User: An aspartate ends this bacterial DUF192 domain-containing protein, right where my antibody Fv sits.

Target: MPVIVCATNESKGQVLAPRVRVASSLWARSKGLLGTASLPPEEGLWLKPCRSIHTFFMRFPIDVLFLDGQGRVLSKATVAPWKMSGWKRQAAGALELTAGTLERTHTEIGDRITFSRMED

Starting design: VH: EVQLVESGGGVVQPGGSLRLSCAASGFTFSKFPMHWVRQAPGKGLEWVSVIYPGGYYKYYADSVKGRFSISRDDSKNSLYLQMNSLRTEDTALYYCAKLPEIIIDMDGKEKVQPGVWGQGTTVTVSS VL: QSVLTQPPSASGTPGQRVTISCSGSSSNIGSNGVNWYQQLPGTAPKLLIYSNNNRPSGVPDRFSGSKSGTSASLAISGLQSEDEADYYCAARDGYFLRVFGGGTKLTVL

The predicted pose of the binder on its target:
């Protein structure tokens, strides 16, 4: 059963997405959002470990954060379909969100992202 | 010394309105989802609503959807519940609560954050 | 009507083991972890068990929980008089909602 978490920008007091799937196995990270027709605003994908992402075969843009080992934002972008990020040497993971999320939450480089789940 | 203190309860007629408040102290209120849970006299617990940090995401039990509105003011460490179109079955002790969460670090290590409940504020809906 | 079904009462004598059941469905207990709460008379609920079988700090090890399919169970071994309380199971229903059991009044004879 996939682990589902809430991703919160602690620095801004804003939830990025309350229903984020965690992809930590090689298969889950490789699959990513493939086969997904859309990404609802409540949903996201946290790839860990991850230093690069691509949007090949995707049909919609996404917002992407690269995070360091303490959950700090190293880079942020809105990525169109059929693109590839650069290699983020310091990244411990990537967080993929519905496009427009970073603007709504005012998320900036250096912000602290935390992950939690409501138990049960 | 984490505390949640509810207020705003009272006696109202069916169809009336009340606004409950909850003052939080001793923790960083803006980091956590906040909940209302109620307990009718002599009955069990019933979850009412949740609001997430920033207030963008809110969810309600079916029994109150469309009648109750949850809100928060993070600058005042305060949680609110606006209750409209009240019915006799809404009679209950209303708790403000921070429910348990598991914090997950970038390495996947988990730490439980325990919950906190207030003492409740009583709402009585009767003719 | 509570979404999760518990027996309305249970009893035991000091030193006994008592179990309290909680029955749900695939959308709640079947898919999500189960918490247990203790409510002493006149007080707010207190968390006893989270994620099916974990105890928070300060909860004695004589309290234990388990889950199988769409059902969960709280066990109290070495029953003591201060365990006389109401006990509630809780779970998410779907993803964003929460549900409680109707509660079980435990009497220590």
């Amino acid at each position: 059963m996939p682990v589902i978490v809430c991703a919160t920008n602690e620095s801004k007091g804003q939830v990025l997405a309350p229903r984020v799937r965690v992809a930590s196995s090689l298969w889950a990270r490789s699959k990513g959002l493939l086969g997904t027709a859309s990404l609802p605003p409540e949903e996201g994908l946290w790839l860990k470990p991850c230093r690069s992402i691509h949007t090949f075969f995707m049909r919609f843009p996404i917002d992407v954060l690269f995070l360091d080992g303490q959950g700090r934002v190293l880079s942020k972008a809105t990525v169109a379909p059929w693109k590839m990020s650069g290699w983020k040497r310091q990244a411990a993971g990537a967080l993929e969100l519905t496009a427009g999320t970073l603007e709504r939450t005012h998320t900036e480089i250096g912000d602290r992202i935390t992950f939690s789940r409501m138990e049960d | 010394e984490v505390q949640l203190v509810e207020s705003g309860g009272g006696v109202v007629q069916p169809g009336g309105s009340l606004r409950l408040s909850c003052a939080a102290s001793g923790f960083t209120f803006s980091k956590f989802p906040m909940h209302w849970v109620r307990q009718a006299p002599g009955k069990g617990l019933e979850w009412v609503s949740v609001i997430y940090p920033g207030g963008y995401y809110k969810y309600y039990a079916d029994s109150v959807k469309g009648r109750f509105s949850i809100s928060r003011d993070d600058s005042k460490n305060s949680l609110y519940l606006q209750m409209n179109s009240l019915r006799t079955e809404d009679t209950a002790l209303y708790y403000c609560a921070k429910l348990p969460e598991i914090i997950i670090d970038m390495d996947g290590k988990e730490k439980v954050q325990p919950g906190v409940w207030g003492q409740g504020t009583t709402v009585t809906v009767s003719s | 009507q509570s979404v999760l079904t518990q027996p309305p009462s249970a009893s035991g004598t000091p030193g006994q083991r008592v179990t309290i059941s909680c029955s749900g469905s695939s959308s709640n207990i079947g898919s999500n972890g189960v918490n247990w709460y203790q409510q002493l008379p006149g007080t707010a609920p207190k968390l006893l068990i989270y994620s099916n079988n974990n105890r928070p700090s300060g909860v004695p090890d004589r309290f234990s929980g388990s889950k199988s399919g769409t059902s969960a169970s709280l066990a109290i071994s070495g029953l003591q008089s201060e365990d006389e309380a109401d006990y509630y199971c809780a779970a998410r229903d779907g993803y964003f909602l929460r549900v409680f059991g109707g509660g079980t009044k435990l009497t220590v004879l």

Reply: That is Asp120. Binder residues are marked HC (heavy chain) or LC (light chain), numbered sequentially along each; unmarked residues are the target's. All structures and outcomes here are computed, not measured.

User: What about HC tyrosine 52 to lysine and LC serine 51 to aspartate?

Reply: The tyrosine touches Cys6, Val15, Pro18 and Met118; the serine hydrogen-bonds to Glu119. The pair is predicted to weaken binding. New salt bridges, to Asp120 and Arg117 respectively, apparently cannot repay the lost packing.

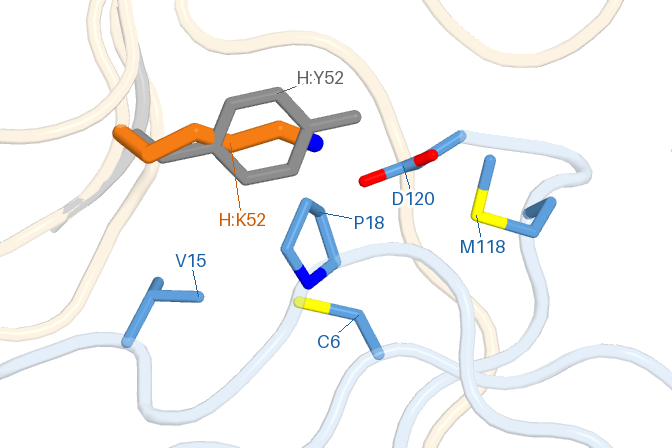
HC tyrosine 52 to lysine near Cys6 and Asp120, with old side chain gray, new orange and target blue. Throughout, dashed lines are the polar contacts of just the one model drawn; only those that persist from model to model count as bonds in the text.

User: HC tyrosine 56 to valine and tyrosine 57 to phenylalanine?

Reply: Both tyrosines contact Arg104; HC Tyr57 also meets Val15, Pro18, Glu42 and Pro41's backbone. The calculation favors this, making it the working design. Phenylalanine trades two hydrogen bonds for packing against Pro41, suggesting the hydroxyl is dispensable, while valine only grazes Arg104.

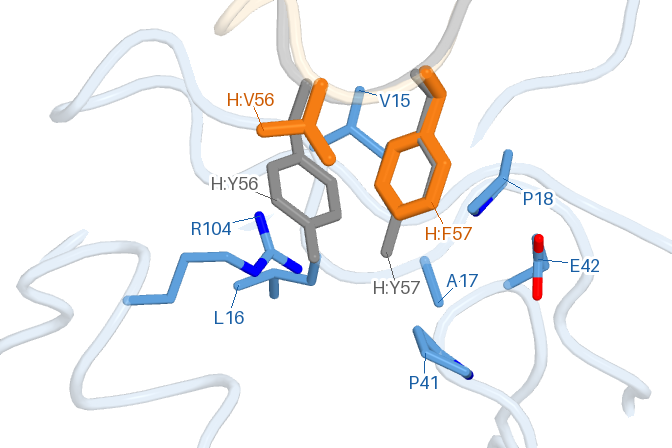
HC tyrosine 56 to valine and tyrosine 57 to phenylalanine, near Pro41 and Arg104.

User: HC histidine 35 to valine, proline 53 to isoleucine and tyrosine 59 to isoleucine?

Reply: Histidine touches Met118, proline lies against Thr8, Gln14 and Val15, and tyrosine skims Pro18. This design is expected to be a weaker binder. It loses HC Lys31's salt bridge to Glu10 and HC Gly54's backbone bond to Gly13, perhaps because proline shapes that loop.

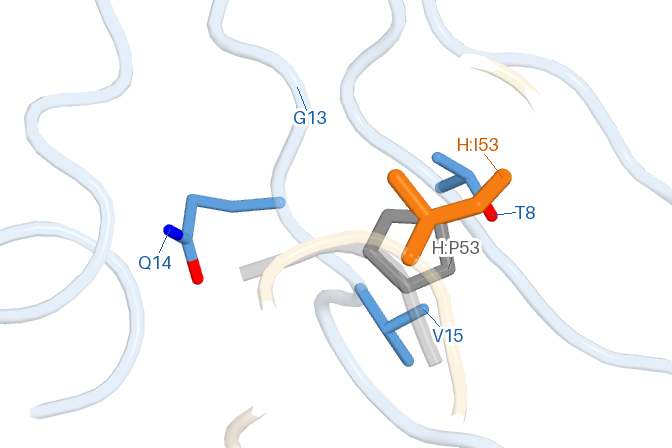
HC proline 53 to isoleucine, beside Thr8 and Val15.

User: HC leucine 99 to phenylalanine, with LC tyrosine 95 to leucine and arginine 98 to histidine?

Reply: Leucine brushes Asp120, tyrosine contacts Ile4 and Arg19, and arginine holds Met118 and Asp120. Binding is predicted to weaken. Phenylalanine reaches Met118, but the LC replacements release Ile4 and Asp120, which may cost more.

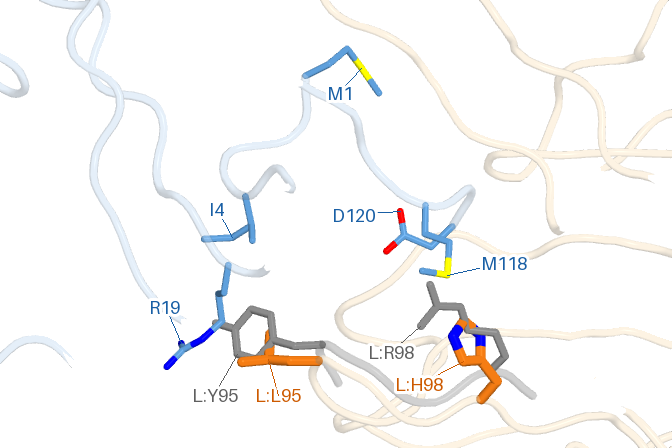
LC tyrosine 95 to leucine and arginine 98 to histidine, near Arg19 and Met118.

User: HC tyrosine 59 to asparagine and LC tyrosine 95 to arginine?

Reply: The first tyrosine skims Pro18 and Glu42; the second rests on Ile4 and Arg19. These mutations are disfavored by the calculation. The new arginine sits beside Arg19, where like charges probably repel.

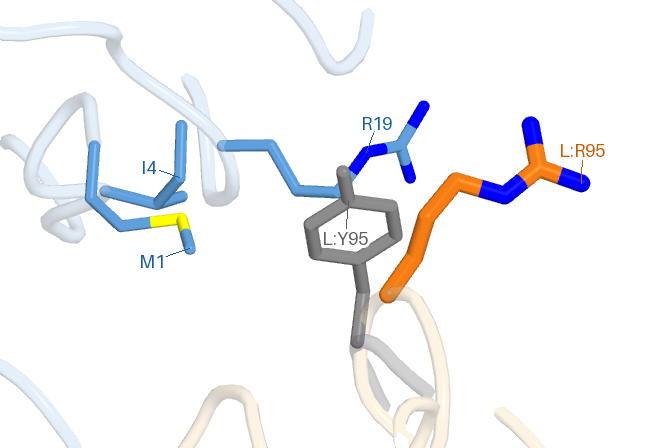
LC tyrosine 95 to arginine, beside Ile4 and Arg19.

User: HC phenylalanine 57 to leucine and isoleucine 102 to valine?

Reply: The ring covers Val15, Pro18, Pro41 and Glu42; isoleucine pairs with Arg117. The result is less likely to bind, by the model. Valine keeps its contacts, but leucine seems too small to reach Pro41 and Glu42.

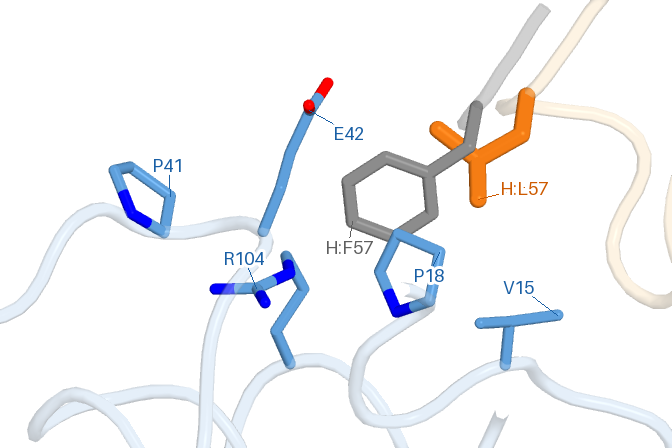
HC phenylalanine 57 to leucine, near Pro18 and Pro41.

User: HC glycine 54 to aspartate, phenylalanine 57 to tyrosine and leucine 99 to methionine?

Reply: Glycine bonds to Gly13's backbone, phenylalanine covers the Pro18 patch, and leucine brushes Asp120. This is predicted to impair binding greatly. Aspartate contacts Gln14 and Val15, but the backbone pairing with Gly13 and Val15 disappears, suggesting the turn needs glycine.

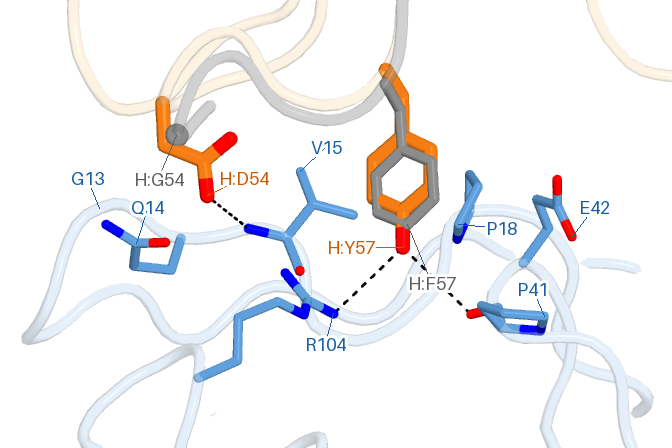
HC glycine 54 to aspartate and phenylalanine 57 to tyrosine, near Gly13 and Pro18.

User: HC proline 33 to glycine and leucine 99 to tyrosine, with LC glycine 33 to serine?

Reply: Proline rests on Met118; the others hardly reach the target's tail. The calculation disfavors the combination. Tyrosine gains Asp120, but the new glycine largely gives up Met118 and may loosen its loop.

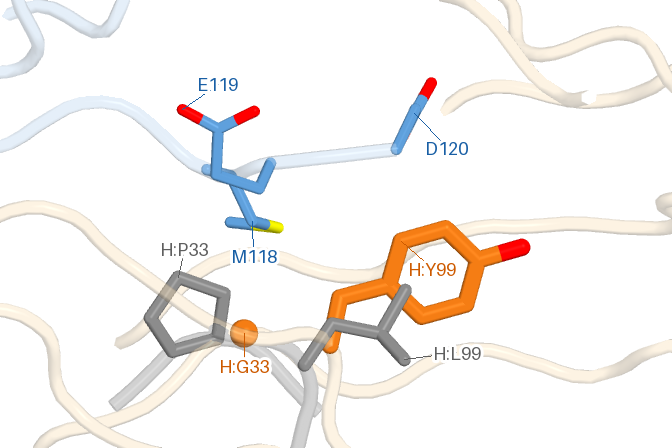
HC proline 33 to glycine and leucine 99 to tyrosine, near Met118 and Asp120.

User: HC proline 33 to arginine and glutamate 101 to isoleucine, with LC glycine 33 to serine?

Reply: Proline and glutamate touch Met118, glutamate also bonds to Ser116, and glycine grazes Glu119. This is predicted to strengthen binding and becomes the working design. Arginine forms a salt bridge with Asp120 and hydrogen-bonds to Ser116 and the Arg117 and Met118 backbone. Isoleucine meets Ser116, and serine Glu119. A more positive binder plausibly suits this acidic tail, though no mutation is isolated.

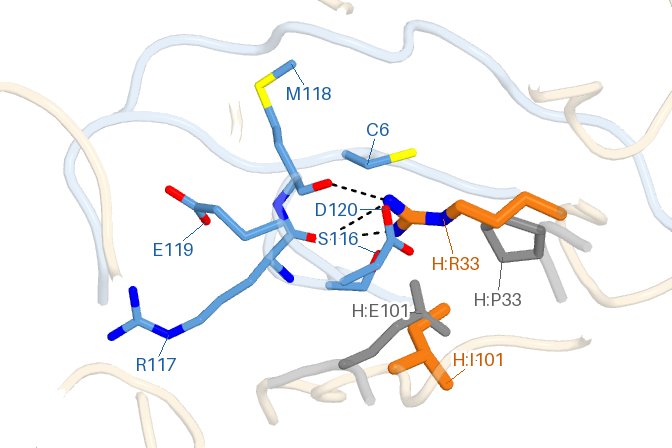
HC proline 33 to arginine and glutamate 101 to isoleucine, near Ser116 and Asp120.

User: HC valine 56 to tyrosine, leucine 99 to phenylalanine and proline 100 to phenylalanine?

Reply: Leucine now presses on Asp120, while valine skims Arg104 and proline the tail. Predicted binding is about unchanged, so the working design stays. The pose shifts: tyrosine gains Arg104, but neither phenylalanine settles and HC Arg33 loses hydrogen bonds, perhaps cancelling the gain.

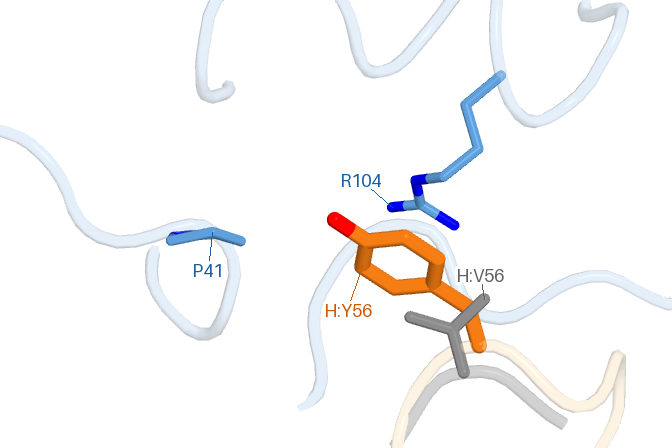
HC valine 56 to tyrosine, near Pro41 and Arg104.

User: HC valine 56 to tyrosine and proline 100 to phenylalanine, with LC glycine 94 to asparagine?

Reply: Valine and proline have those same faint contacts; glycine has no steady one. The model rates this about equal, and it is not kept. The rings engage Arg104 and Glu119, possibly offset by LC Arg92 losing its salt bridge to Glu119.

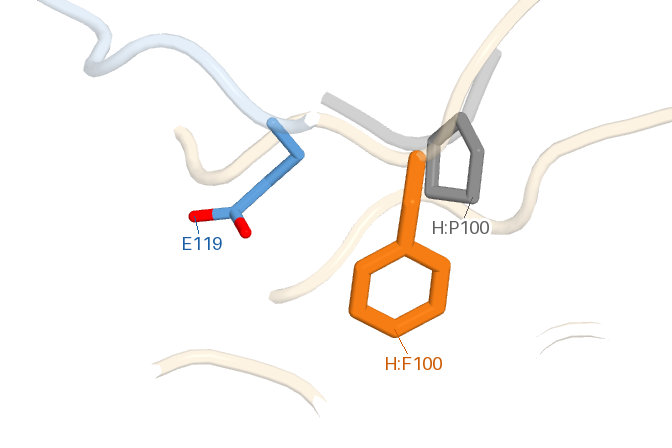
HC proline 100 to phenylalanine, beside Glu119.

User: HC leucine 99 to phenylalanine and proline 100 to phenylalanine, with LC serine 31 to arginine?

Reply: Leucine touches Asp120, proline skims the tail, and serine has no steady partner. This is expected to be a stronger binder and becomes the working design. The rings pack along Glu119 and Asp120, and LC Ser51 bonds to Glu119. The arginine makes no lasting contact, although its charge could help from a distance.

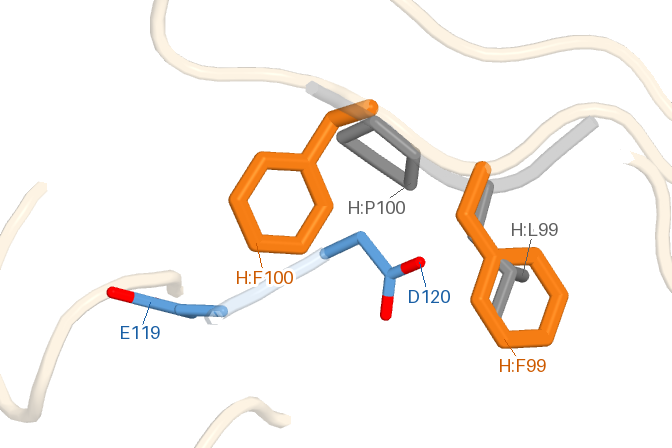
HC leucine 99 and proline 100, each to phenylalanine, beside Glu119 and Asp120.

User: HC phenylalanine 57 to tryptophan, phenylalanine 100 to histidine and glycine 108 to methionine?

Reply: The rings cover the Pro18 patch and the tail, respectively; glycine grazes Met1 and Lys48. The mutations are predicted to impair binding. Tryptophan keeps the patch and methionine gains Val22, Trp46 and Lys48, but histidine releases Glu119 and HC Ile104 leaves Met1 and Pro2, which may matter more.

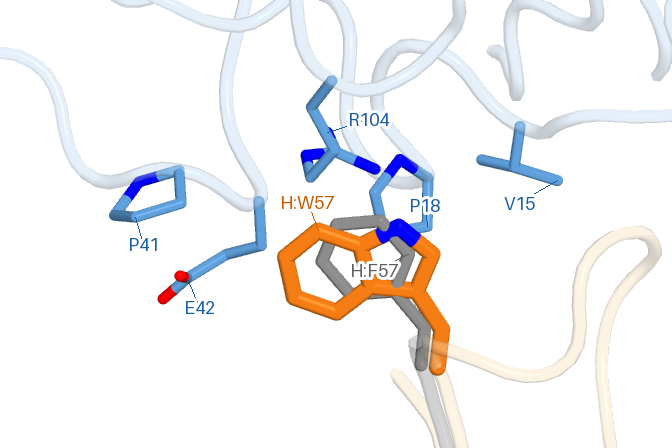
HC phenylalanine 57 to tryptophan, near Pro18 and Pro41.

User: HC arginine 33 to alanine, glycine 54 to aspartate and phenylalanine 57 to tyrosine?

Reply: Arginine grips the tail, glycine pairs with Gly13, and phenylalanine covers its patch. The calculation strongly disfavors this design. Tyrosine bonds to Pro41 and Arg104, but losing both arginine's polar network and the Gly13 bond probably outweighs that.

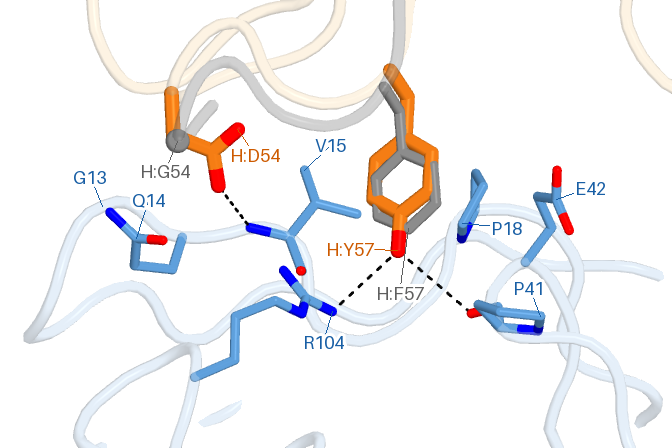
HC glycine 54 to aspartate and phenylalanine 57 to tyrosine, near Gly13 and Arg104.

User: HC phenylalanine 57 to tyrosine, phenylalanine 99 to aspartate and methionine 106 to phenylalanine?

Reply: The rings touch the Pro18 patch and Asp120; methionine nestles among Trp46, Leu67, Ala92 and Phe115. This is far less likely to bind, by the model. HC Phe106 keeps most pocket contacts, but aspartate may repel Asp120, and HC Arg33 loses hydrogen bonds to the tail.

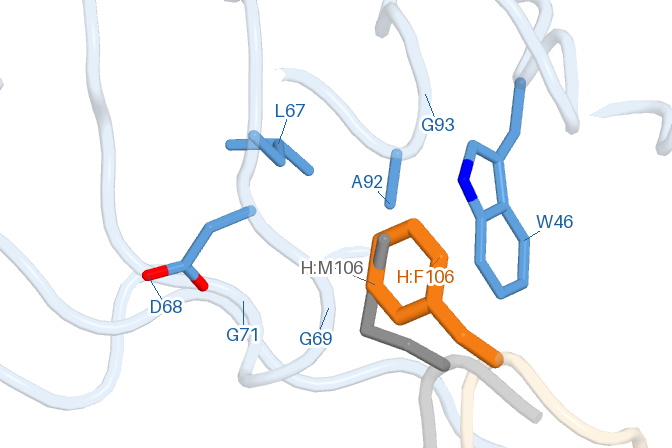
HC methionine 106 to phenylalanine, among Trp46, Leu67 and Ala92.

User: HC phenylalanine 57 to valine and isoleucine 104 to leucine, with LC phenylalanine 96 to tyrosine?

Reply: Both rings contact Pro18 and Glu42; isoleucine touches Met1, Pro2 and Phe115 through Arg117. A much weaker binder is expected. Valine loses the patch, leucine packs only against Val5 while keeping the Phe115 backbone bond, and tyrosine drops Arg19 and Glu42. The combined loss of packing is the likely cause.

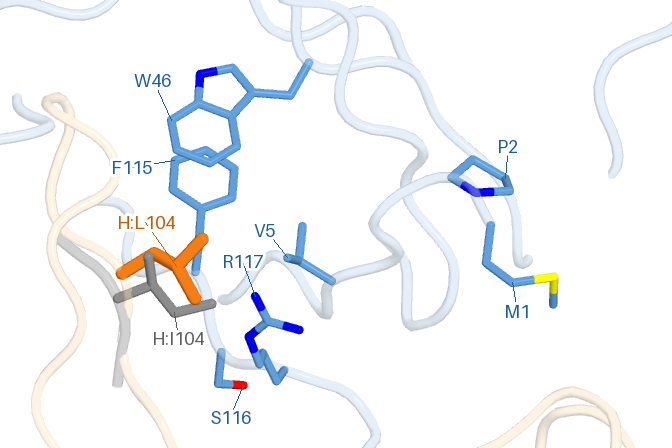
HC isoleucine 104 to leucine, near Val5 and Phe115.

User: Which design comes out best, and what does this target want?

Reply: The working design, predicted to bind far better than the start, carries HC Arg33, Val56, Phe57, Phe99, Phe100 and Ile101, plus LC Arg31 and Ser33.

Final design: VH: EVQLVESGGGVVQPGGSLRLSCAASGFTFSKFRMHWVRQAPGKGLEWVSVIYPGGVFKYYADSVKGRFSISRDDSKNSLYLQMNSLRTEDTALYYCAKFFIIIIDMDGKEKVQPGVWGQGTTVTVSS VL: QSVLTQPPSASGTPGQRVTISCSGSSSNIGRNSVNWYQQLPGTAPKLLIYSNNNRPSGVPDRFSGSKSGTSASLAISGLQSEDEADYYCAARDGYFLRVFGGGTKLTVL

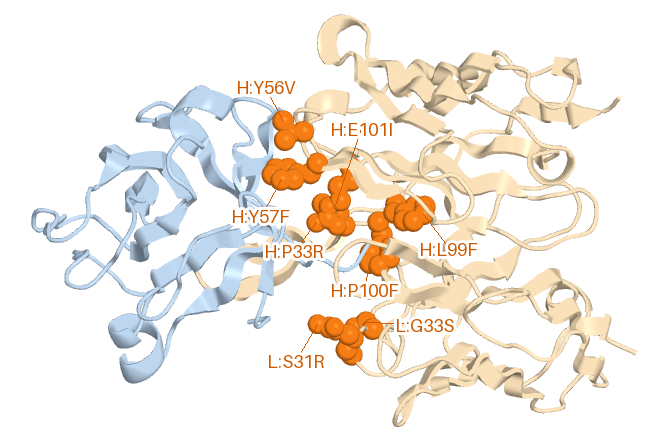
The final complex, target pale blue and binder pale orange, with mutated side chains as orange spheres.

The predictions favor surrounding the target's tail, Ser116 to Asp120, with positive charge and hydrogen bonds from HC Arg33 and LC Arg98, and with rings at HC 99 and 100. Around Val15, Pro18 and Arg19, they favor aromatics: HC Tyr52 and Phe57, and LC Tyr95 and Phe96. The best design also retains backbone pairing through HC Pro53, Gly54, Ile102 and Ile104, and hydrophobic HC Met106 in the Trp46 pocket.

They disfavor designs with aspartate at HC 54 or 99, smaller side chains at HC 57, or positive charge at LC 95 beside the target's Arg19. Because the mutations come in groups, each single-position preference remains an inference.